# Substitutions in an antibody Fv against a Lysinibacillus MntA antitoxin

The target is the MntA family adenylyltransferase antitoxin of a Lysinibacillus type VII toxin-antitoxin system.

Target sequence, possibly a single domain: MQRNWQKVVVEKLATAVKPAFVIVFGYYARGSAREDSDLDIAYFADKPLSSYERFLLAGEIAQACNVDIDLVDMKTVDTVFAAQIFSSGMVIDR

Starting Fv, numbered sequentially along each chain: VH: QVQLLQSGAELVRPGSSVKISCKASGYTFTDYYMHWVKQRPGQGLEWIGQINPSNGDTHYNGNFRDKATLTADKSSSTAYMHLSSLTSEDSAVYFCARQLIPLIWFDYWGQGTLVTVSA VL: DIQMTQSPASLSVSVGETVTITCRASENIGLLFIWYQQKQGKSPQLLVYAASILADGVPSRFSGSGSGTQYSLKINSLQSEDFGSYYCQHLSAYQATFGAGTKLEIK

Here is the predicted structure of the unmutated complex.
């Protein structure tokens, strides 16, 4: 796991989509991540990405951070899932 | 230019009912939940409930479940709140406010509608 | 239901002072926390969302902080247009609760 992964995630997303905010959620947000835990990242941006473009971006971030990435576009989730992300997440870019 | 334009002030008698409106313009009406909020004179904000204009689903504060009924008309981009069995406790300013699905905050509010319940 | 305990109920302060308003949630609500500003005789307006993110057009002298159950709004170098009432809110998918409010008055 890259030691400065938050900075790497923020920089990669800023270049790709310029998000209004970035949230880490799941195990990494709770400080309970294990060696095989995905890094769960949600972002909100006006610039659309196709599912394929988001998959490629997630792969780029995963390689740079040396961890599996689950990259979520907040525009694609329902309000229940959004509430779960906000309730357990940590803002790393605003 | 987003606008939530509420209907005018109401002066009504105890025991009657009133229906107030919130007409939306400048955005896609069905992309946002509509909420209603009560503010008694000189007091704080109290959440009444929400409606999803796309399907009519509603959720209410338990204190208002027998008081308020929320509806929405997609064709006119207008949300409505019906208040029944009015008492002096219902005298307040009532606001509509929108919430972008899937975000979790009210980003725009109507101007408020004053309801006065007087004998 | 979530309860929101906001303090103080009112503050009397001068222009140029720094103020802090606090809000406590009855349980961990994470980032499901919002601040609204309501100027006298006006509708409320979004001020801070996700506990710490300023809404568009909000001056940088405002800052929100907190997580879990404890949240704060700080106003540095208070301006005359900042007087009014401030409300914290918890909002989930199907439920909302406001704090009782803080009235910020000119000394």
């Amino acid at each position: 796991m890259q030691r400065n992964w938050q900075k790497v995630v923020v920089e990669k997303l800023a270049t790709a989509v310029k998000p209004a905010f970035v949230i880490v959620f799941g195990y990494y947000a709770r400080g309970s991540a294990r060696e095989d835990s995905d890094l769960d990242i949600a972002y909100f941006a006006d610039k659309p990405l196709s599912s394929y473009e988001r998959f490629l971006l997630a792969g780029e971030i995963a390689q740079a951070c040396n961890v599996d990435i689950d990259l979520v576009d907040m525009k694609t989730v329902d309000t229940v899932f959004a509430a779960q992300i906000f309730s357990s997440g940590m803002v790393i870019d605003r | 230019q987003v606008q939530l334009l509420q209907s005018g002030a109401e002066l009504v008698r105890p025991g009657s009912s009133v229906k107030i409106s919130c007409k939306a313009s400048g955005y896609t009406f069905t992309d946002y939940y509509m909420h209603w909020v009560k503010q008694r004179p000189g007091q704080g904000l109290e959440w009444i409930g929400q409606i999803n204009p796309s399907n009519g689903d509603t959720h209410y504060n338990g204190n208002f479940r027998d008081k308020a009924t929320l509806t929405a008309d997609k064709s006119s981009s207008t949300a409505y709140m019906h208040l029944s069995s009015l008492t002096s406790e219902d005298s307040a300013v009532y606001f509509c406010a929108r919430q972008l699905i899937p975000l979790i905050w009210f980003d725009y509010w109507g101007q408020g509608t004053l309801v006065t319940v007087s004998a | 239901d979530i309860q929101m305990t906001q303090s103080p109920a009112s503050l009397s302060v001068s222009v140029g002072e720094t103020v802090t308003i606090t809000c406590r949630a009855s349980e961990n609500i994470g980032l499901l926390f919002i601040w609204y500003q309501q100027k006298q005789g006006k509708s409320p307006q979004l001020l801070v969302y996700a506990a710490s993110i300023l809404a568009d057009g909000v001056p940088s002298r405002f800052s929100g902080s907190g997580s879990g159950t404890q949240y704060s709004l700080k106003i540095n170098s208070l301006q005359s247009e900042d007087f009014g009432s401030y409300y914290c809110q918890h909002l989930s998918a199907y439920q909302a609760t406001f704090g009782a409010g803080t009235k910020l008055e000119i000394k």

All structures and binding outcomes here are computed predictions, and none has been measured experimentally.

## Heavy proline 102 to arginine and leucine 103 to tyrosine

Predicted affinity decreases with these two CDR-H3 substitutions. Arginine trades proline's contact with target Val77 for Lys75 and Thr76, hydrogen bonding to the Lys75 backbone, while tyrosine stays against target Phe44. Light Ala93 and Tyr94 lose contacts, suggesting that the bulkier pair shifts the Fv. The starting sequence remains the working design.

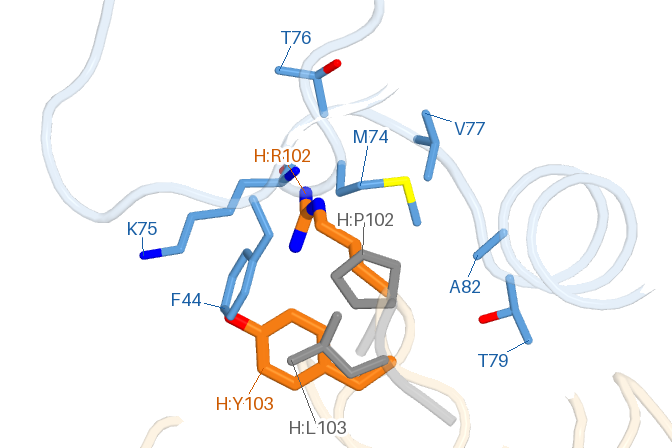
Heavy proline 102 to arginine and leucine 103 to tyrosine, with old side chains gray, new ones orange, and target residues including Phe44, Lys75 and Val77 blue. The close-ups each come from a single predicted structure, whose polar contacts are dashed; a bond that most other predictions lack is treated as absent in the text.

## Heavy proline 102 to serine

Serine at this position has a positive predicted effect. It keeps the contact with target Val77, adds Lys75 and hydrogen bonds to the Met74 backbone, although heavy Tyr33 loses its bond to target Thr79. Proline cannot donate a hydrogen bond, so a small donor plausibly suits this exposed backbone better. The mutant becomes the working design.

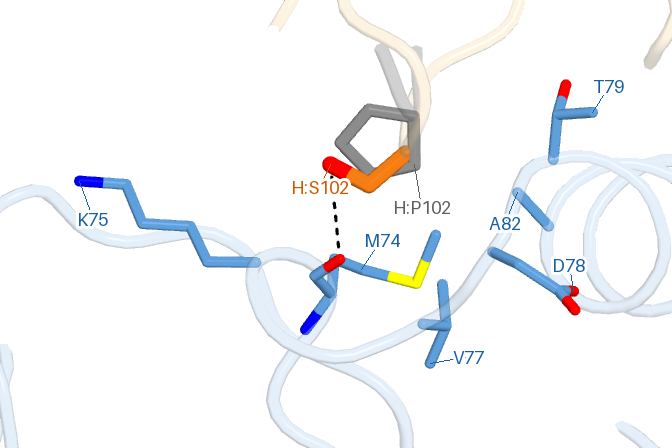
Heavy proline 102 to serine, beside target Met74, Lys75 and Val77.

## Heavy serine 102 to proline and leucine 103 to valine

Restoring proline while shortening its neighbour lowers predicted affinity. The hydrogen bond to target Met74 disappears, and valine reaches only target Phe44, where leucine also touches Phe86. Heavy Ile104 loses target Phe86 too. Either substitution could be responsible.

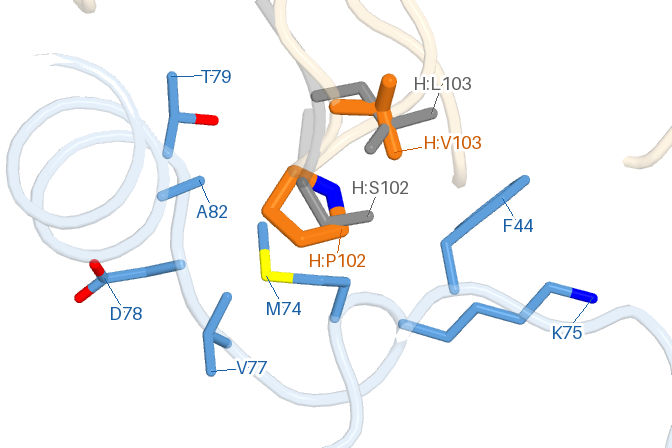
Heavy serine 102 to proline and leucine 103 to valine, near target Phe44, Met74 and Val77.

## Light isoleucine 53 to tyrosine

This CDR-L2 substitution leaves predicted affinity about the same. Tyrosine retains target Phe21 and Val91 and exchanges contact with Arg94 for a hydrogen bond to Asp93. The trade appears even, and the working design keeps isoleucine.

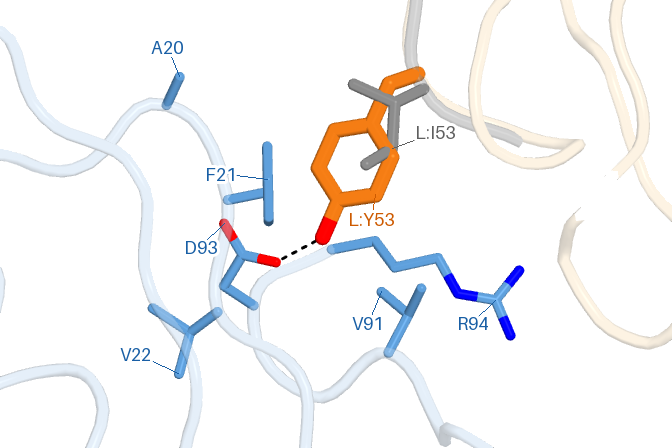
Light isoleucine 53 to tyrosine, with target Phe21, Val91, Asp93 and Arg94.

## Light leucine 31 to arginine and alanine 93 to tryptophan

The predicted effect of this pair is strongly negative. In the working design, light Leu31 in CDR-L1 lies against target Phe86, Gly89 and Val91, its backbone bonded to that of Phe86, while light Ala93 in CDR-L3 meets target Thr79 and Val80. The mutant cannot be placed reliably, so its contacts are unknown. Charge on a nonpolar patch and crowding by tryptophan are both possible causes.

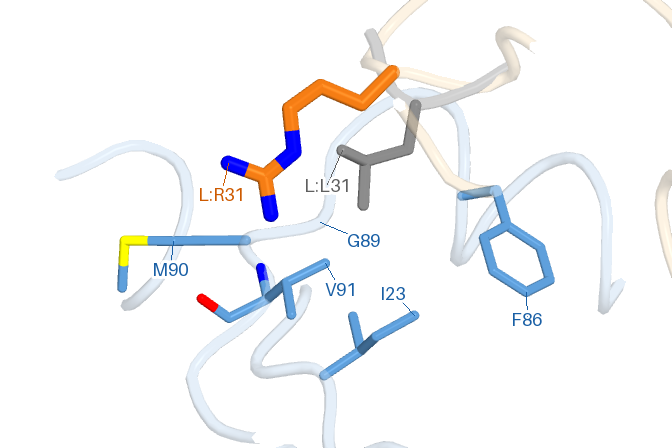
Light leucine 31 to arginine, superimposed on the working design's pose near target Phe86, Gly89 and Val91.

## Heavy isoleucine 104 to tyrosine

Predicted affinity decreases sharply with this CDR-H3 substitution. Like isoleucine, tyrosine contacts target Ala82, Ala83 and Phe86, and it adds a hydrogen bond to the Thr79 backbone. Nearby contacts rearrange, with heavy Ser102 losing target Val77 and light Leu32 losing target Ala83. Accommodating the hydroxyl-bearing ring against this helix may be costly, though the contacts alone do not explain so large a drop.

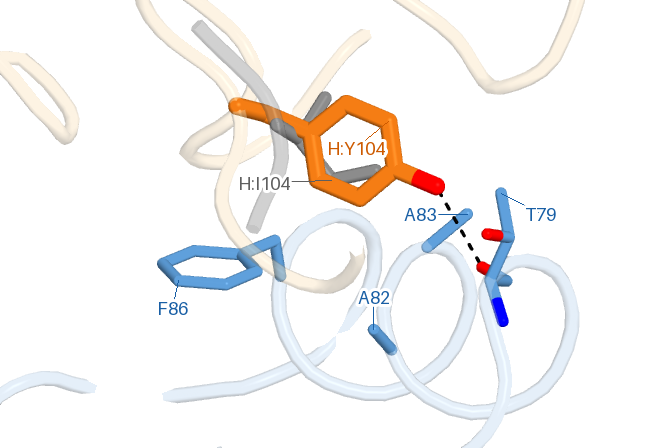
Heavy isoleucine 104 to tyrosine, against target Thr79, Ala82, Ala83 and Phe86.

## Heavy leucine 103 to tyrosine

On its own, this substitution has a large negative predicted effect. Leucine bridges target Phe44 and Phe86, whereas tyrosine touches only Phe44. A branched aliphatic side chain probably fits between these rings better than a long, flat one with a polar tip.

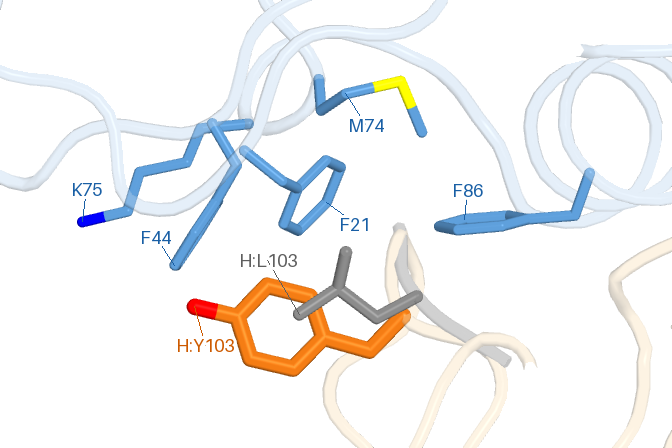
Heavy leucine 103 to tyrosine, among target Phe21, Phe44 and Phe86.

## Heavy tyrosine 33 to aspartate and light glycine 30 to tyrosine

Together, these CDR-H1 and CDR-L1 substitutions greatly decrease predicted affinity. Beforehand, heavy Tyr33 rests on target Thr79, and light Gly30 only grazes target Phe86 and Ser87. No dependable binding arrangement emerges for the mutant, so the loss of one ring cannot be separated from the addition of the other.

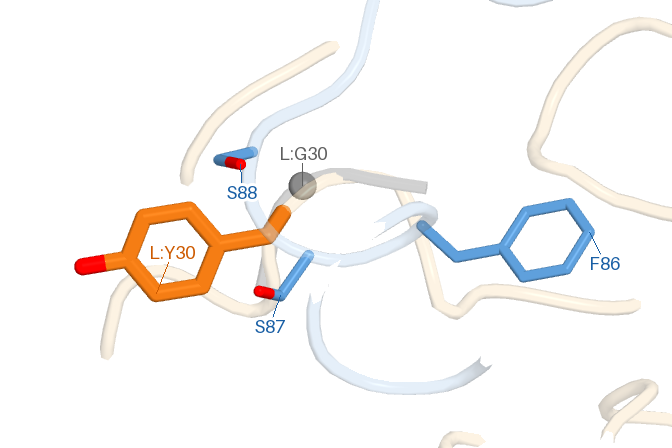
Light glycine 30 to tyrosine, overlaid on the working design's pose beside target Phe86, Ser87 and Ser88.

## Light leucine 32 to methionine

Methionine at this CDR-L1 position has a negative predicted effect. It touches the same target residues as leucine, Ala83, Phe86 and Ser87, but heavy Ile104 loses target Ala82 and Ala83. The longer side chain may disturb how the two chains share this helix.

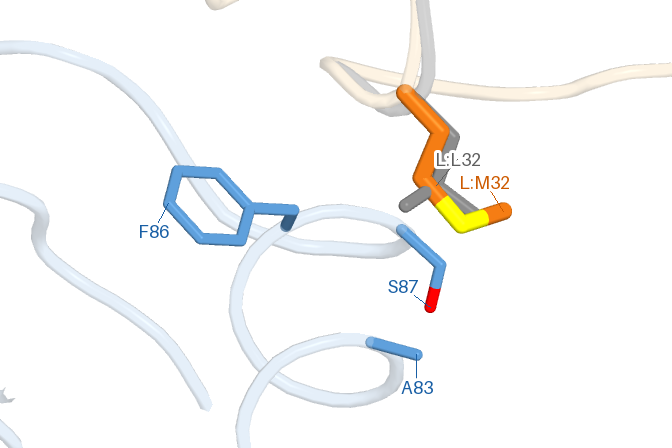
Light leucine 32 to methionine, with target Ala83, Phe86 and Ser87.

## Light isoleucine 53 to glutamate

Predicted affinity falls in this mutant. Glutamate keeps target Val91 and forms a salt bridge with Arg94, but gives up Phe21. Since isoleucine and tyrosine both cover that ring and fare alike, nonpolar contact seems worth more here than the charge pair.

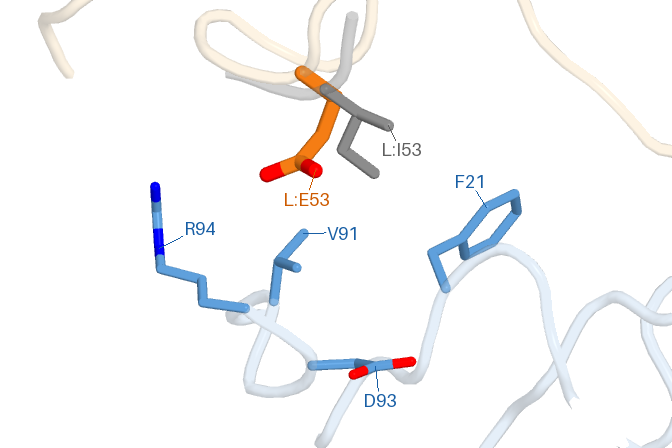
Light isoleucine 53 to glutamate, near target Phe21, Val91 and Arg94.

## Light leucine 32 to asparagine

The predicted effect of asparagine is negative. It retains target Phe86 and Ser87 and replaces packing against Ala83 with a hydrogen bond to its backbone. That bond may not repay the cost of stripping water from an amide. With the methionine result, this suggests that both leucine's shape and its hydrophobicity matter.

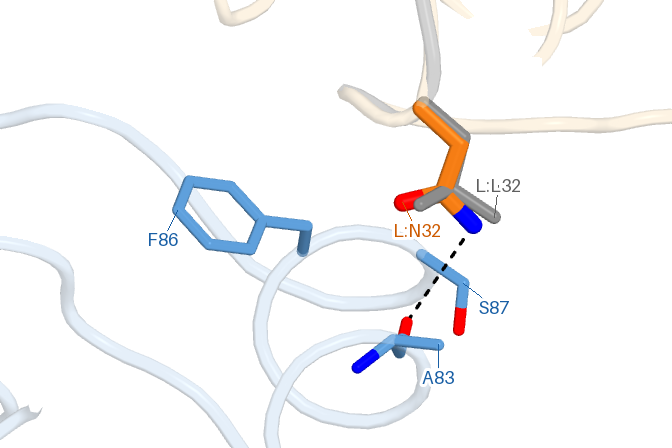
Light leucine 32 to asparagine, beside target Ala83, Phe86 and Ser87.

## Heavy leucine 100 to tyrosine and isoleucine 104 to phenylalanine

Predicted affinity increases with these two CDR-H3 substitutions. Heavy Tyr100 keeps target Phe44 and adds Lys75, while heavy Phe104 keeps target Ala82, Ala83 and Phe86 and adds Thr79. Elsewhere, heavy Tyr33 regains its hydrogen bond and light Leu31 reaches target Ile23, although some contacts lapse, including that of light Leu32 with target Ala83.

The rings plausibly cover more surface, and phenylalanine does so without the hydroxyl of the earlier tyrosine at heavy position 104. Neither substitution is tested alone, so neither can take the credit. Both join heavy Ser102 in the working design.

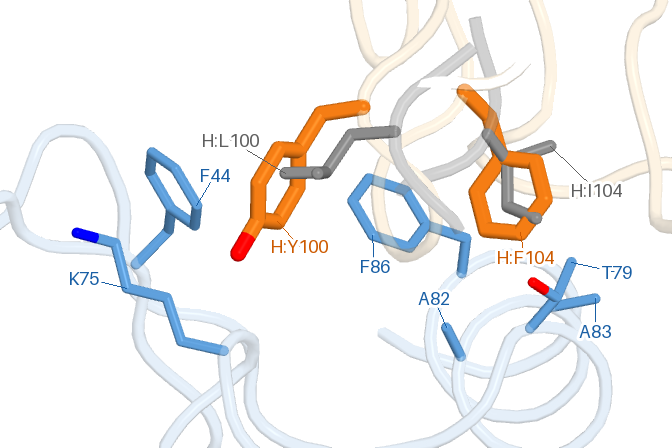
Heavy leucine 100 to tyrosine and isoleucine 104 to phenylalanine, with target Phe44, Lys75, Thr79 and Phe86.

## Heavy serine 102 to glutamate

Glutamate here decreases predicted affinity. It touches target Lys75 and Val77 as well as Met74, but loses serine's hydrogen bond to the Met74 backbone. A carboxylate cannot donate to a backbone carbonyl, which may explain why wider contact does not help.

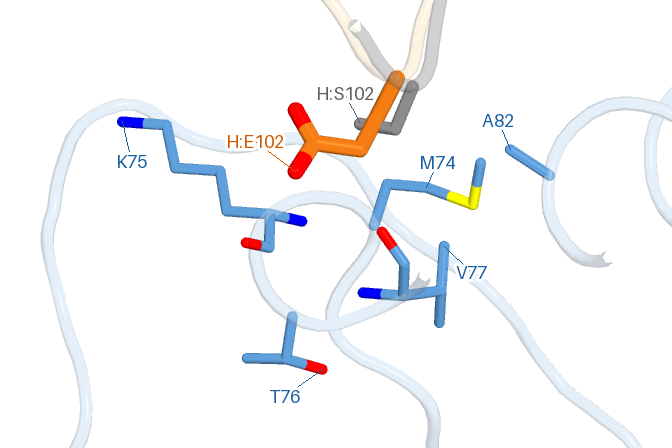
Heavy serine 102 to glutamate, near target Met74, Lys75 and Val77.

## Heavy leucine 103 to valine and light glycine 30 to aspartate

For this pair, the predicted effect is negative. Heavy Leu103 now spans target Phe21, Phe44 and Phe86, of which valine keeps only Phe44. Light Asp30 settles against target Ser87. The shorter reach of valine is a likely cause, though aspartate may contribute.

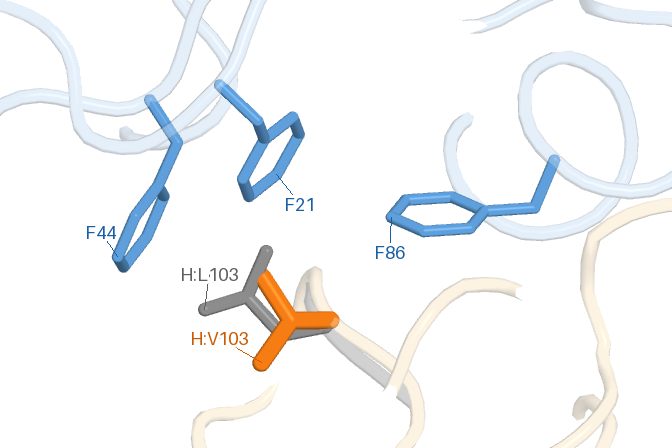
Heavy leucine 103 to valine, among target Phe21, Phe44 and Phe86.

## Heavy tyrosine 33 to methionine

The predicted effect of methionine in CDR-H1 is roughly neutral. It still lies against target Thr79 but lacks tyrosine's hydrogen bond, suggesting that this bond contributes little. The working design retains tyrosine.

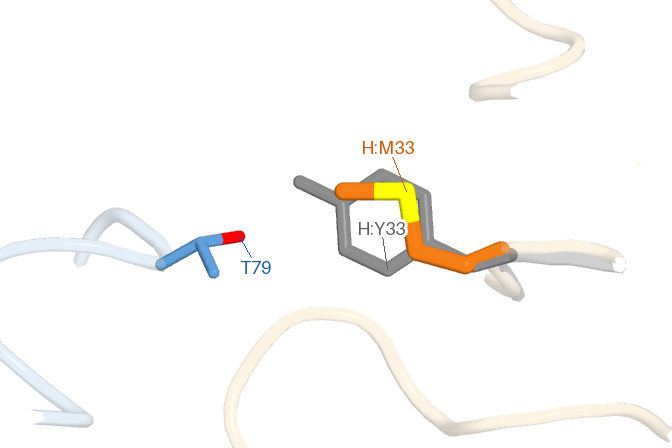
Heavy tyrosine 33 to methionine, beside target Thr79.

## Light glycine 30 to tyrosine

Made alone, this substitution lowers predicted affinity. Tyrosine leans on target Ser87, which glycine hardly reaches, but light Leu32 loses that residue and light Leu31 loses target Met90. Glycine may give the loop the room or conformation that seats both leucines.

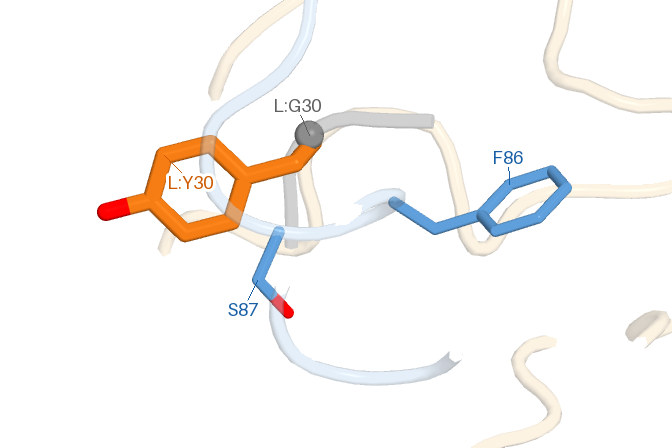
Light glycine 30 to tyrosine, next to target Phe86 and Ser87.

## Light tyrosine 94 to arginine

Predicted affinity is essentially unchanged by this CDR-L3 substitution. Tyrosine only brushes target Thr79 and Val80, and arginine makes no lasting contact, so the position appears peripheral. The substitution is not carried forward.

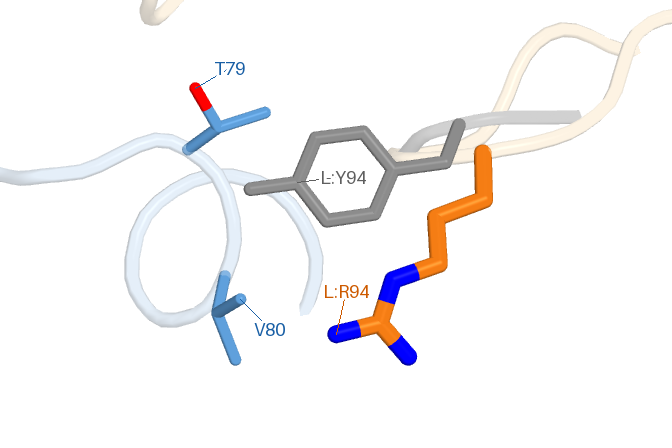
Light tyrosine 94 to arginine, near target Thr79 and Val80.

## The resulting design and what the target favors

The best design carries three heavy substitutions: leucine 100 to tyrosine, proline 102 to serine and isoleucine 104 to phenylalanine. Its predicted affinity is far higher than at the start, and its interface is modelled with confidence.

Final Fv: VH: QVQLLQSGAELVRPGSSVKISCKASGYTFTDYYMHWVKQRPGQGLEWIGQINPSNGDTHYNGNFRDKATLTADKSSSTAYMHLSSLTSEDSAVYFCARQYISLFWFDYWGQGTLVTVSA VL: DIQMTQSPASLSVSVGETVTITCRASENIGLLFIWYQQKQGKSPQLLVYAASILADGVPSRFSGSGSGTQYSLKINSLQSEDFGSYYCQHLSAYQATFGAGTKLEIK

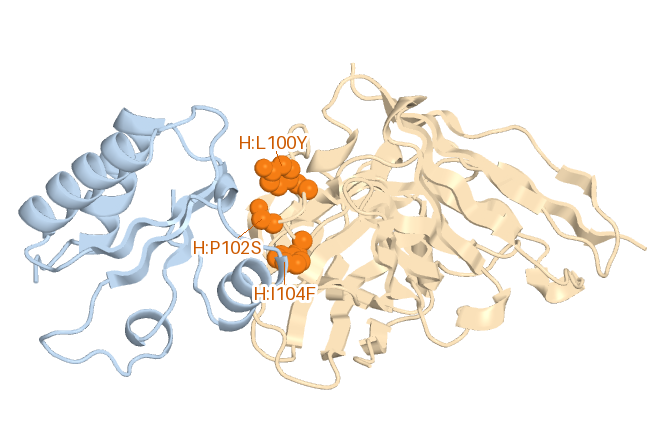
The final complex, with the target pale blue, the binder pale orange and side chains that differ from the start as orange spheres.

The predictions favor a largely hydrophobic interface carried by CDR-H3 and CDR-L1. In the heavy chain, this means Leu103 spanning target Phe21, Phe44 and Phe86, with the unvaried Trp105 alongside. Heavy Tyr100 and Phe104 are favored as a pair, covering target Phe44, Lys75 and the helix from Thr79 to Phe86. Heavy position 102 does best with a small hydrogen bond donor facing the target Met74 backbone.

In the light chain, the predictions favor glycine at 30, leucines at 31 and 32 around target Phe86, and a side chain at 53 that covers target Phe21 and Val91. Heavy position 33 tolerates methionine, and light position 94 tolerates arginine.

The predictions disfavor tyrosine at heavy 103 or 104, probably valine at heavy 103, and bulk at light 30. They also disfavor giving up nonpolar packing at light 32 or 53 for a hydrogen bond or salt bridge.